# A nanobody against YjcQ, mutation by mutation

The surface we are looking at lies on the YjcQ protein of Mammaliicoccus. Our nanobody covers an acidic stretch of helix and loop, with a strand on one side and a helix carrying both charges on the other.

Here is the target: MNKQKLRYAMLKEINKGKIRITAEDFDIEQDDFTEQAFFLKREGYITGYSKGDNLIWFDKGITWITESGEKYLRDNSALGKSYNLAKEIRDWIK

And here is the starting nanobody: QVQLVESVGGLVQPGDSLRLSCAASGPTVNKYRMAWFRQVPGKEREFVSHIDRDGIAFYADSVEGRFTISRDSAKRTVYLQMNTLAPEDTAAYYCAARLRGGLDRGEEDAYESWGQGTLVTVSS

Numbering runs sequentially along each chain, not by an antibody scheme. All the structures and effects we discuss are computed, not measured. Mutations are always in the nanobody, and we compare each variant with the reference, the best design so far.

## 1. R98W/L103Y

It would seem that R98W/L103Y leaves predicted affinity far lower. In CDR3, R98 sits near the target's like-charged R90, while L103 packs against target E13, D25 and I89. The variant has no reliable pose, so we cannot tell which aromatic is responsible.

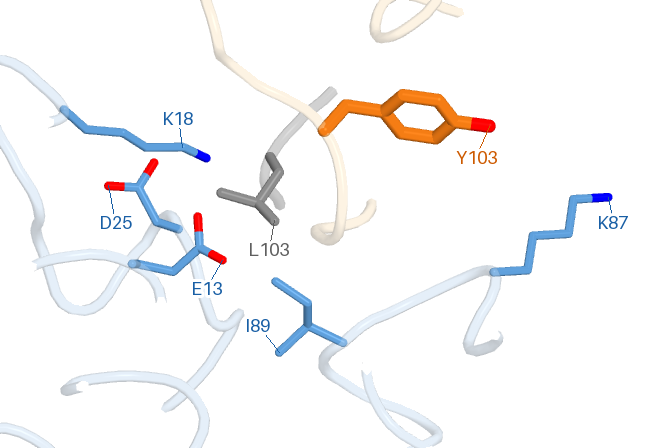
L103Y near target E13, D25 and I89, with the old side chain gray, the new one orange and target residues blue. The close-ups each come from a single predicted structure, whose polar contacts are dashed; the discussion ignores those that don't recur across predictions.

## 2. R33H/A57D/G102Y

The R33H/A57D/G102Y variant is predicted to bind much less strongly. R33, in CDR1, forms salt bridges with target E24 and D27. The backbones of A57 and G102 hydrogen-bond to target R20 and E24, respectively. Tyrosine may crowd that close approach to E24, but we have no dependable pose to check.

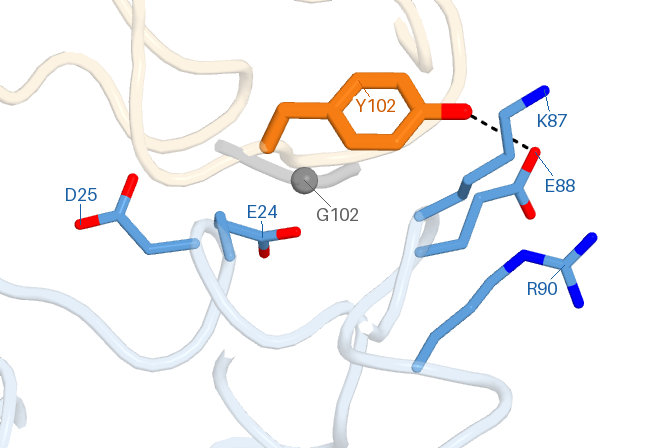
G102Y beside target E24, D25 and R90.

## 3. R100S/G102K

With R100S/G102K, modelled affinity falls sharply, and no convincing complex forms. Serine cannot replace R100's salt bridges to target D27 and D91. Lysine might suit the acidic surroundings, but it may not fit where glycine sits.

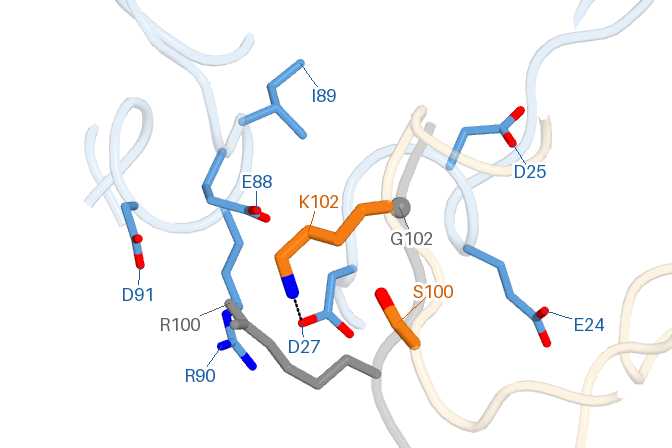
R100S/G102K among target E24, D27, R90 and D91.

## 4. D52E/L103F

D52E/L103F appears to raise predicted affinity. In CDR2, the longer E52 adds a hydrogen bond to target T22, although it lies near acidic E24 and D25. F103 keeps leucine's contacts and also reaches target K18 and F26, plausibly filling the site better. The nanobody's R53 gains a backbone hydrogen bond to E24 too. Both mutations enter the reference.

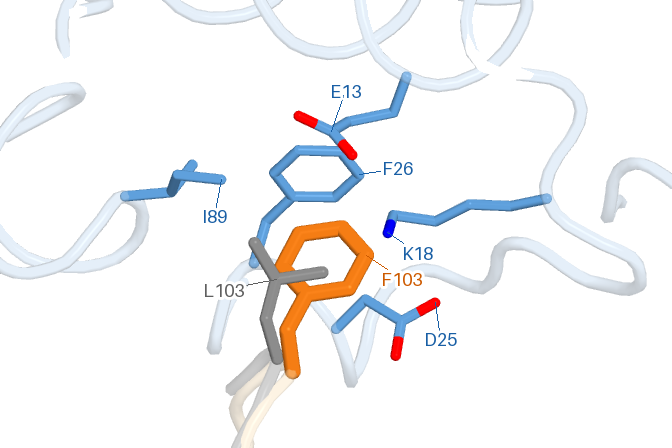
L103F against target E13, K18, D25, F26 and I89.

## 5. R53H/G102L

For R53H/G102L, computed binding is far weaker, with no trustworthy pose. Histidine probably gives up R53's salt bridge to target E24, and leucine adds bulk where G102 meets that same residue's backbone. Either could hurt.

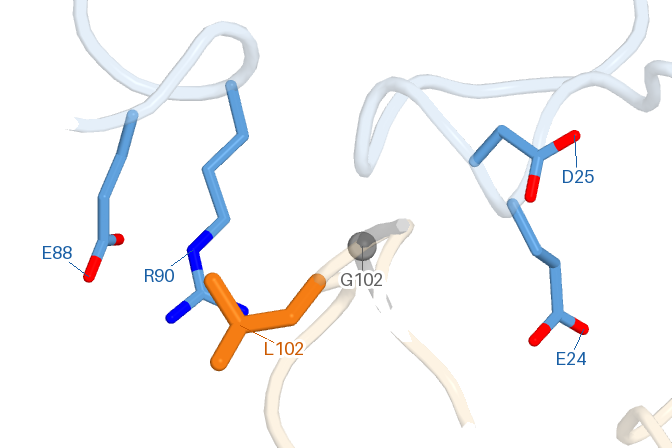
G102L near target E24 and D25, overlaid on the reference pose.

## 6. D54Y/F103L

Given D54Y/F103L, we expect affinity to stay about the same. Y54 still touches target L55 and removes a negative charge near E24. L103, however, loses target E13, K18 and F26. A gain and a loss may cancel, and we keep the reference.

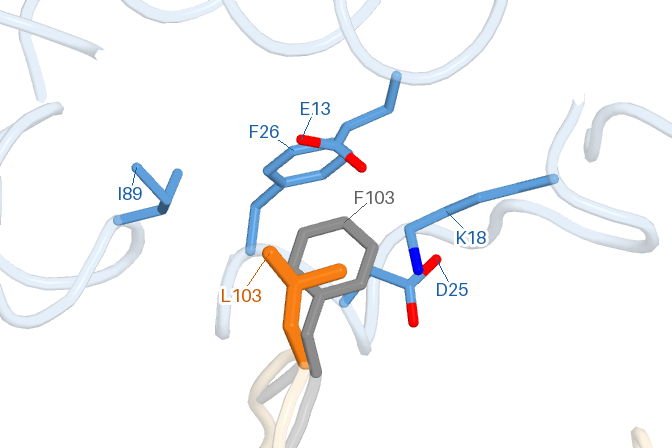
F103L beside target E13, K18, D25, F26 and I89.

## 7. R33Y/D104W

It seems that R33Y/D104W lowers predicted affinity greatly. Neither aromatic can make the old salt bridges, from R33 to target E24 and D27 or from D104 to target R90. Without a settled pose, we cannot separate their effects.

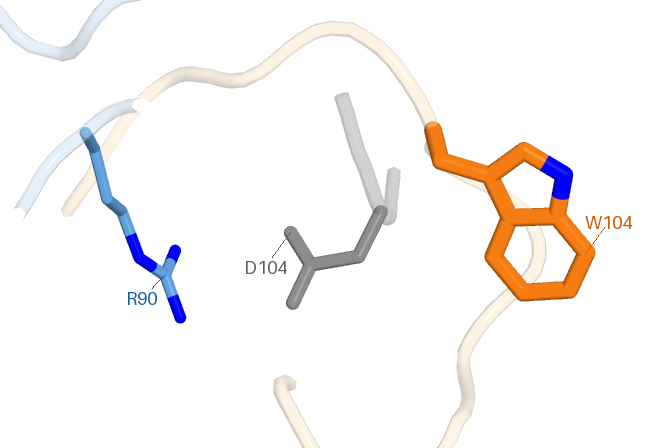
D104W near target R90, overlaid on the reference pose.

## 8. D54N/R100M

The D54N/R100M variant is predicted to bind about as strongly as the reference, which stays. N54 keeps target L55 and sheds its charge. M100 loses the salt bridges to target D27 and D91, but still packs against R90 without repelling it. So those bridges look dispensable, at least in this pairing.

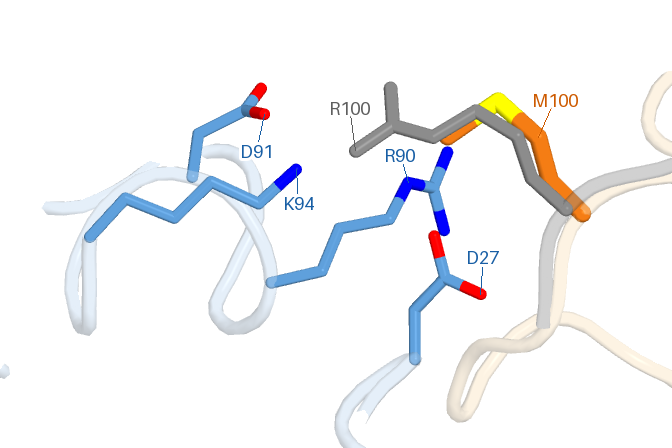
R100M among target D27, R90, D91 and K94.

## 9. F58D/R100W/G101H

With F58D/R100W/G101H, expected affinity drops steeply. F58 rests on target R20, and G101's backbone hydrogen-bonds to target D27 and R90. Losing the ring, or enlarging neighboring positions 100 and 101, could upset the fit, but the placement is too uncertain to say.

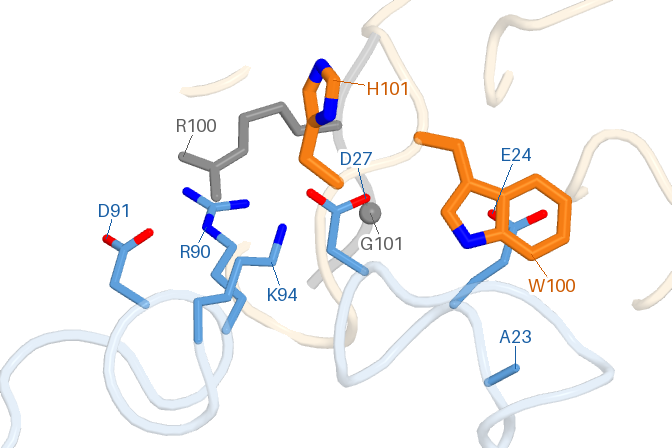
R100W/G101H near target D27, R90 and D91, overlaid on the reference pose.

## 10. E52D/F103L/R105W

E52D/F103L/R105W seems to leave predicted affinity much lower, with no reliable pose. Notice that this is simply the starting design plus R105W. The reversions undo trial 4, and tryptophan removes R105's salt bridge to target D25, a change this background apparently tolerates poorly.

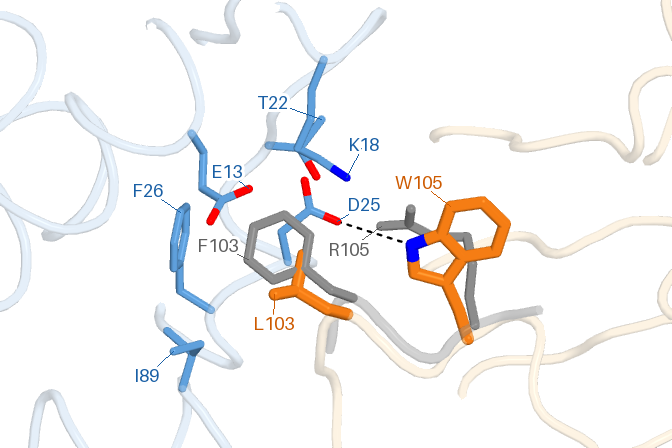
F103L/R105W around target K18, T22, D25 and F26.

## 11. F103V/R105A

Modelled binding of F103V/R105A is far weaker, and its placement is unresolved. Valine probably cannot span the site that F103 fills between target E13, F26 and I89, while alanine offers D25 no side-chain partner.

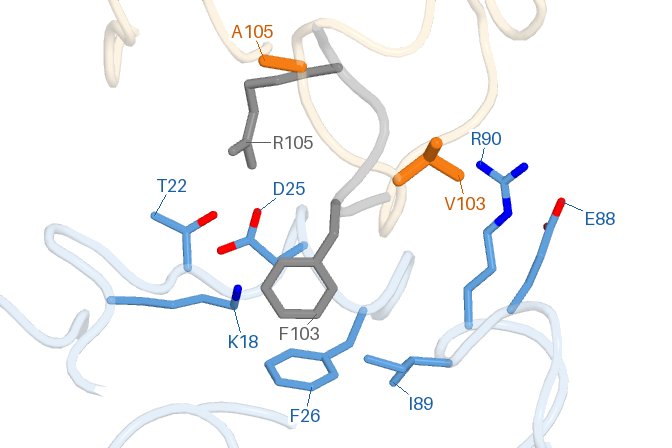
F103V/R105A near target D25, F26 and I89, overlaid on the reference pose.

## 12. E52T/D54Y/D104F

Under E52T/D54Y/D104F, affinity is expected to decrease greatly, and no credible pose emerges. Y54 was tolerated in trial 6, so suspicion falls on the others. Threonine may be too short to reach target T22, and phenylalanine cannot make D104's salt bridge with target R90.

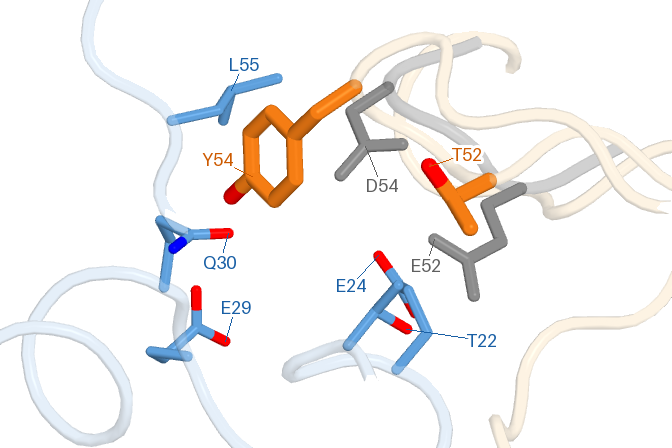
E52T/D54Y beside target T22, E24 and L55.

## 13. R33H/D54Y

It would seem that R33H/D54Y leaves predicted affinity higher. H33 still packs on target E24 but loses the salt bridges, and R53's backbone hydrogen bond goes too. Y54 retains target L55 without aspartate's repulsion from E24. That relief may help, though the contacts do not fully explain the gain. We carry both forward.

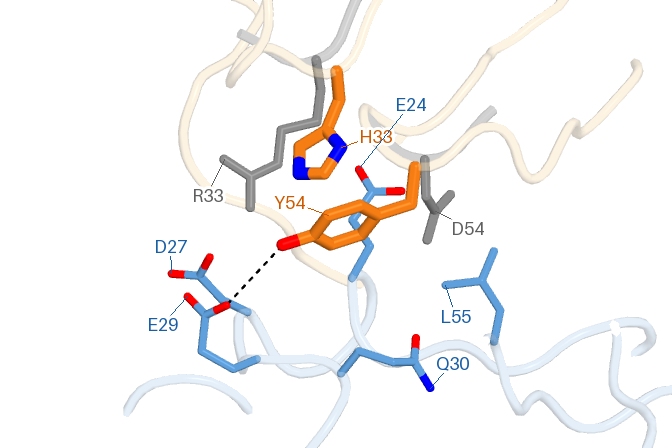
R33H/D54Y near target E24, D27 and L55.

## 14. E52N/G106P/A110G

The E52N/G106P/A110G variant is computed to bind far less strongly, without a dependable pose. E52 hydrogen-bonds to target T22, which asparagine could also do. G106 and A110 make no lasting target contact, so changing them may instead disturb the shape of CDR3.

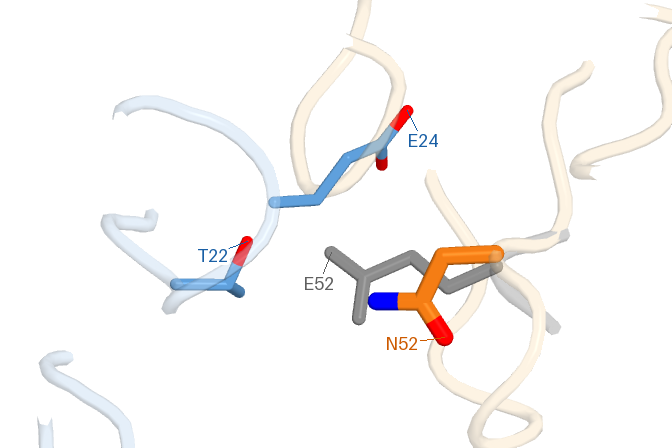
E52N beside target T22 and E24, overlaid on the reference pose.

## 15. G102D/F103R

With G102D/F103R, predicted affinity decreases sharply, and we get no firm pose. Aspartate brings negative charge toward target E24, where G102 makes its backbone hydrogen bond. Arginine puts a charge where F103's ring meets target F26 and I89. Both are plausible liabilities.

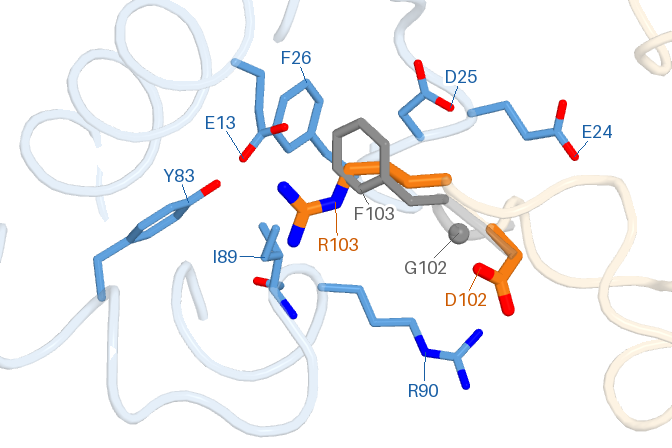
G102D/F103R near target E24, F26 and I89, overlaid on the reference pose.

## 16. E52N/A57Q/R105W

E52N/A57Q/R105W appears to raise modelled affinity. N52 keeps the hydrogen bond to target T22 and now bonds to E24 instead of repelling it. Q57 preserves the backbone bond to target R20. W105 trades salt bridges with target E24 and D25 for a hydrogen bond to D25. Meanwhile, Y54 gains packing on target A23 and E24, plus a hydrogen bond to I28's backbone.

All three enter the reference. E52N and R105W each appeared in a much weaker variant earlier, so their surroundings evidently matter.

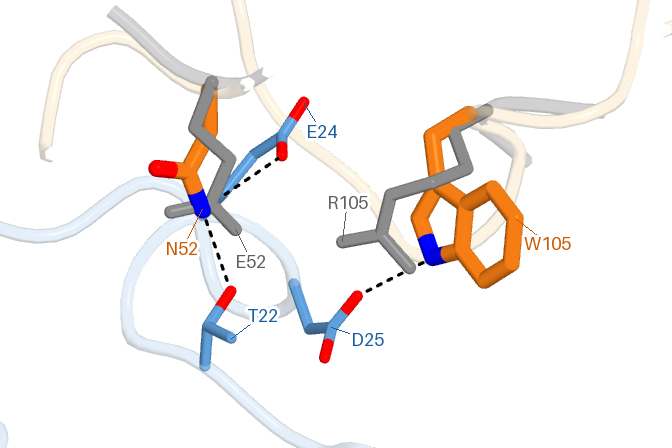
E52N/R105W against target T22, E24 and D25.

## 17. I56D/R100A/F103D

For I56D/R100A/F103D, binding is predicted to be far weaker, with no reliable pose. I56 packs on target R20, T22, L55 and W57, and F103 lies against F26 and I89. Aspartates probably suit neither partly hydrophobic patch, and alanine gives up R100's salt bridges and likely its packing on target R90.

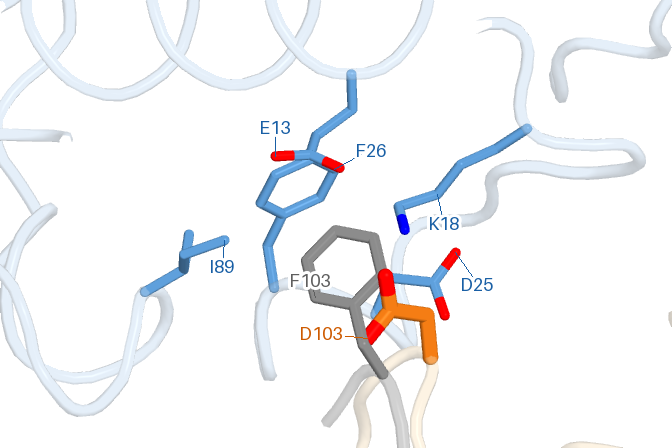
F103D among target E13, D25, F26 and I89, overlaid on the reference pose.

## What this target wants

Our best design comes from trial 16 and carries R33H/D52N/D54Y/A57Q/L103F/R105W. It is predicted to bind far more strongly than the start, with a confidently modelled interface.

Here is its sequence: QVQLVESVGGLVQPGDSLRLSCAASGPTVNKYHMAWFRQVPGKEREFVSHINRYGIQFYADSVEGRFTISRDSAKRTVYLQMNTLAPEDTAAYYCAARLRGGFDWGEEDAYESWGQGTLVTVSS

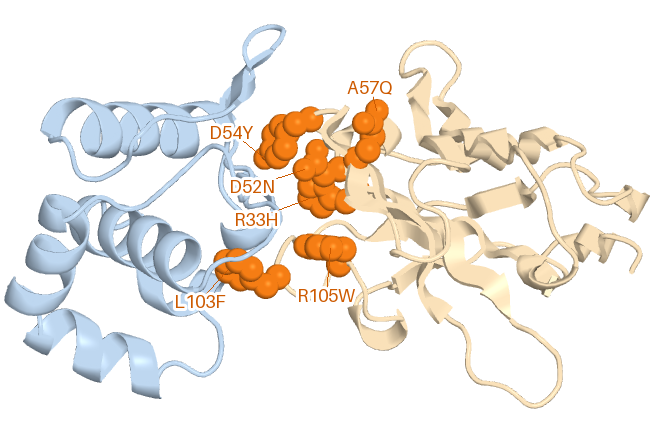
The final complex, with the target pale blue, the nanobody pale orange and side chains that differ from the start as orange spheres.

Since mutations came in groups, we read these preferences as inferences. Around the target's acidic E24 and D25, the predictions favor largely neutral partners that pack or hydrogen-bond: the nanobody's H33, N52, Y54 and W105. Salt bridges still have a place, with R53 and R98 now pairing with target E29 and E24.

They favor hydrophobic packing on either side, with I56 on target L55 and W57, F58 on R20, and F103 against F26 and I89. Position 100 appears to suit a long, flexible side chain along target R90, either arginine or methionine.

Finally, they favor keeping G101 and G102, whose backbones bond to the target, along with D104. Every variant replacing one of these fares far worse, though always alongside other changes. The same caution applies to small or charged residues at 103, aspartate at 56 or 58, and changes that may reshape CDR3.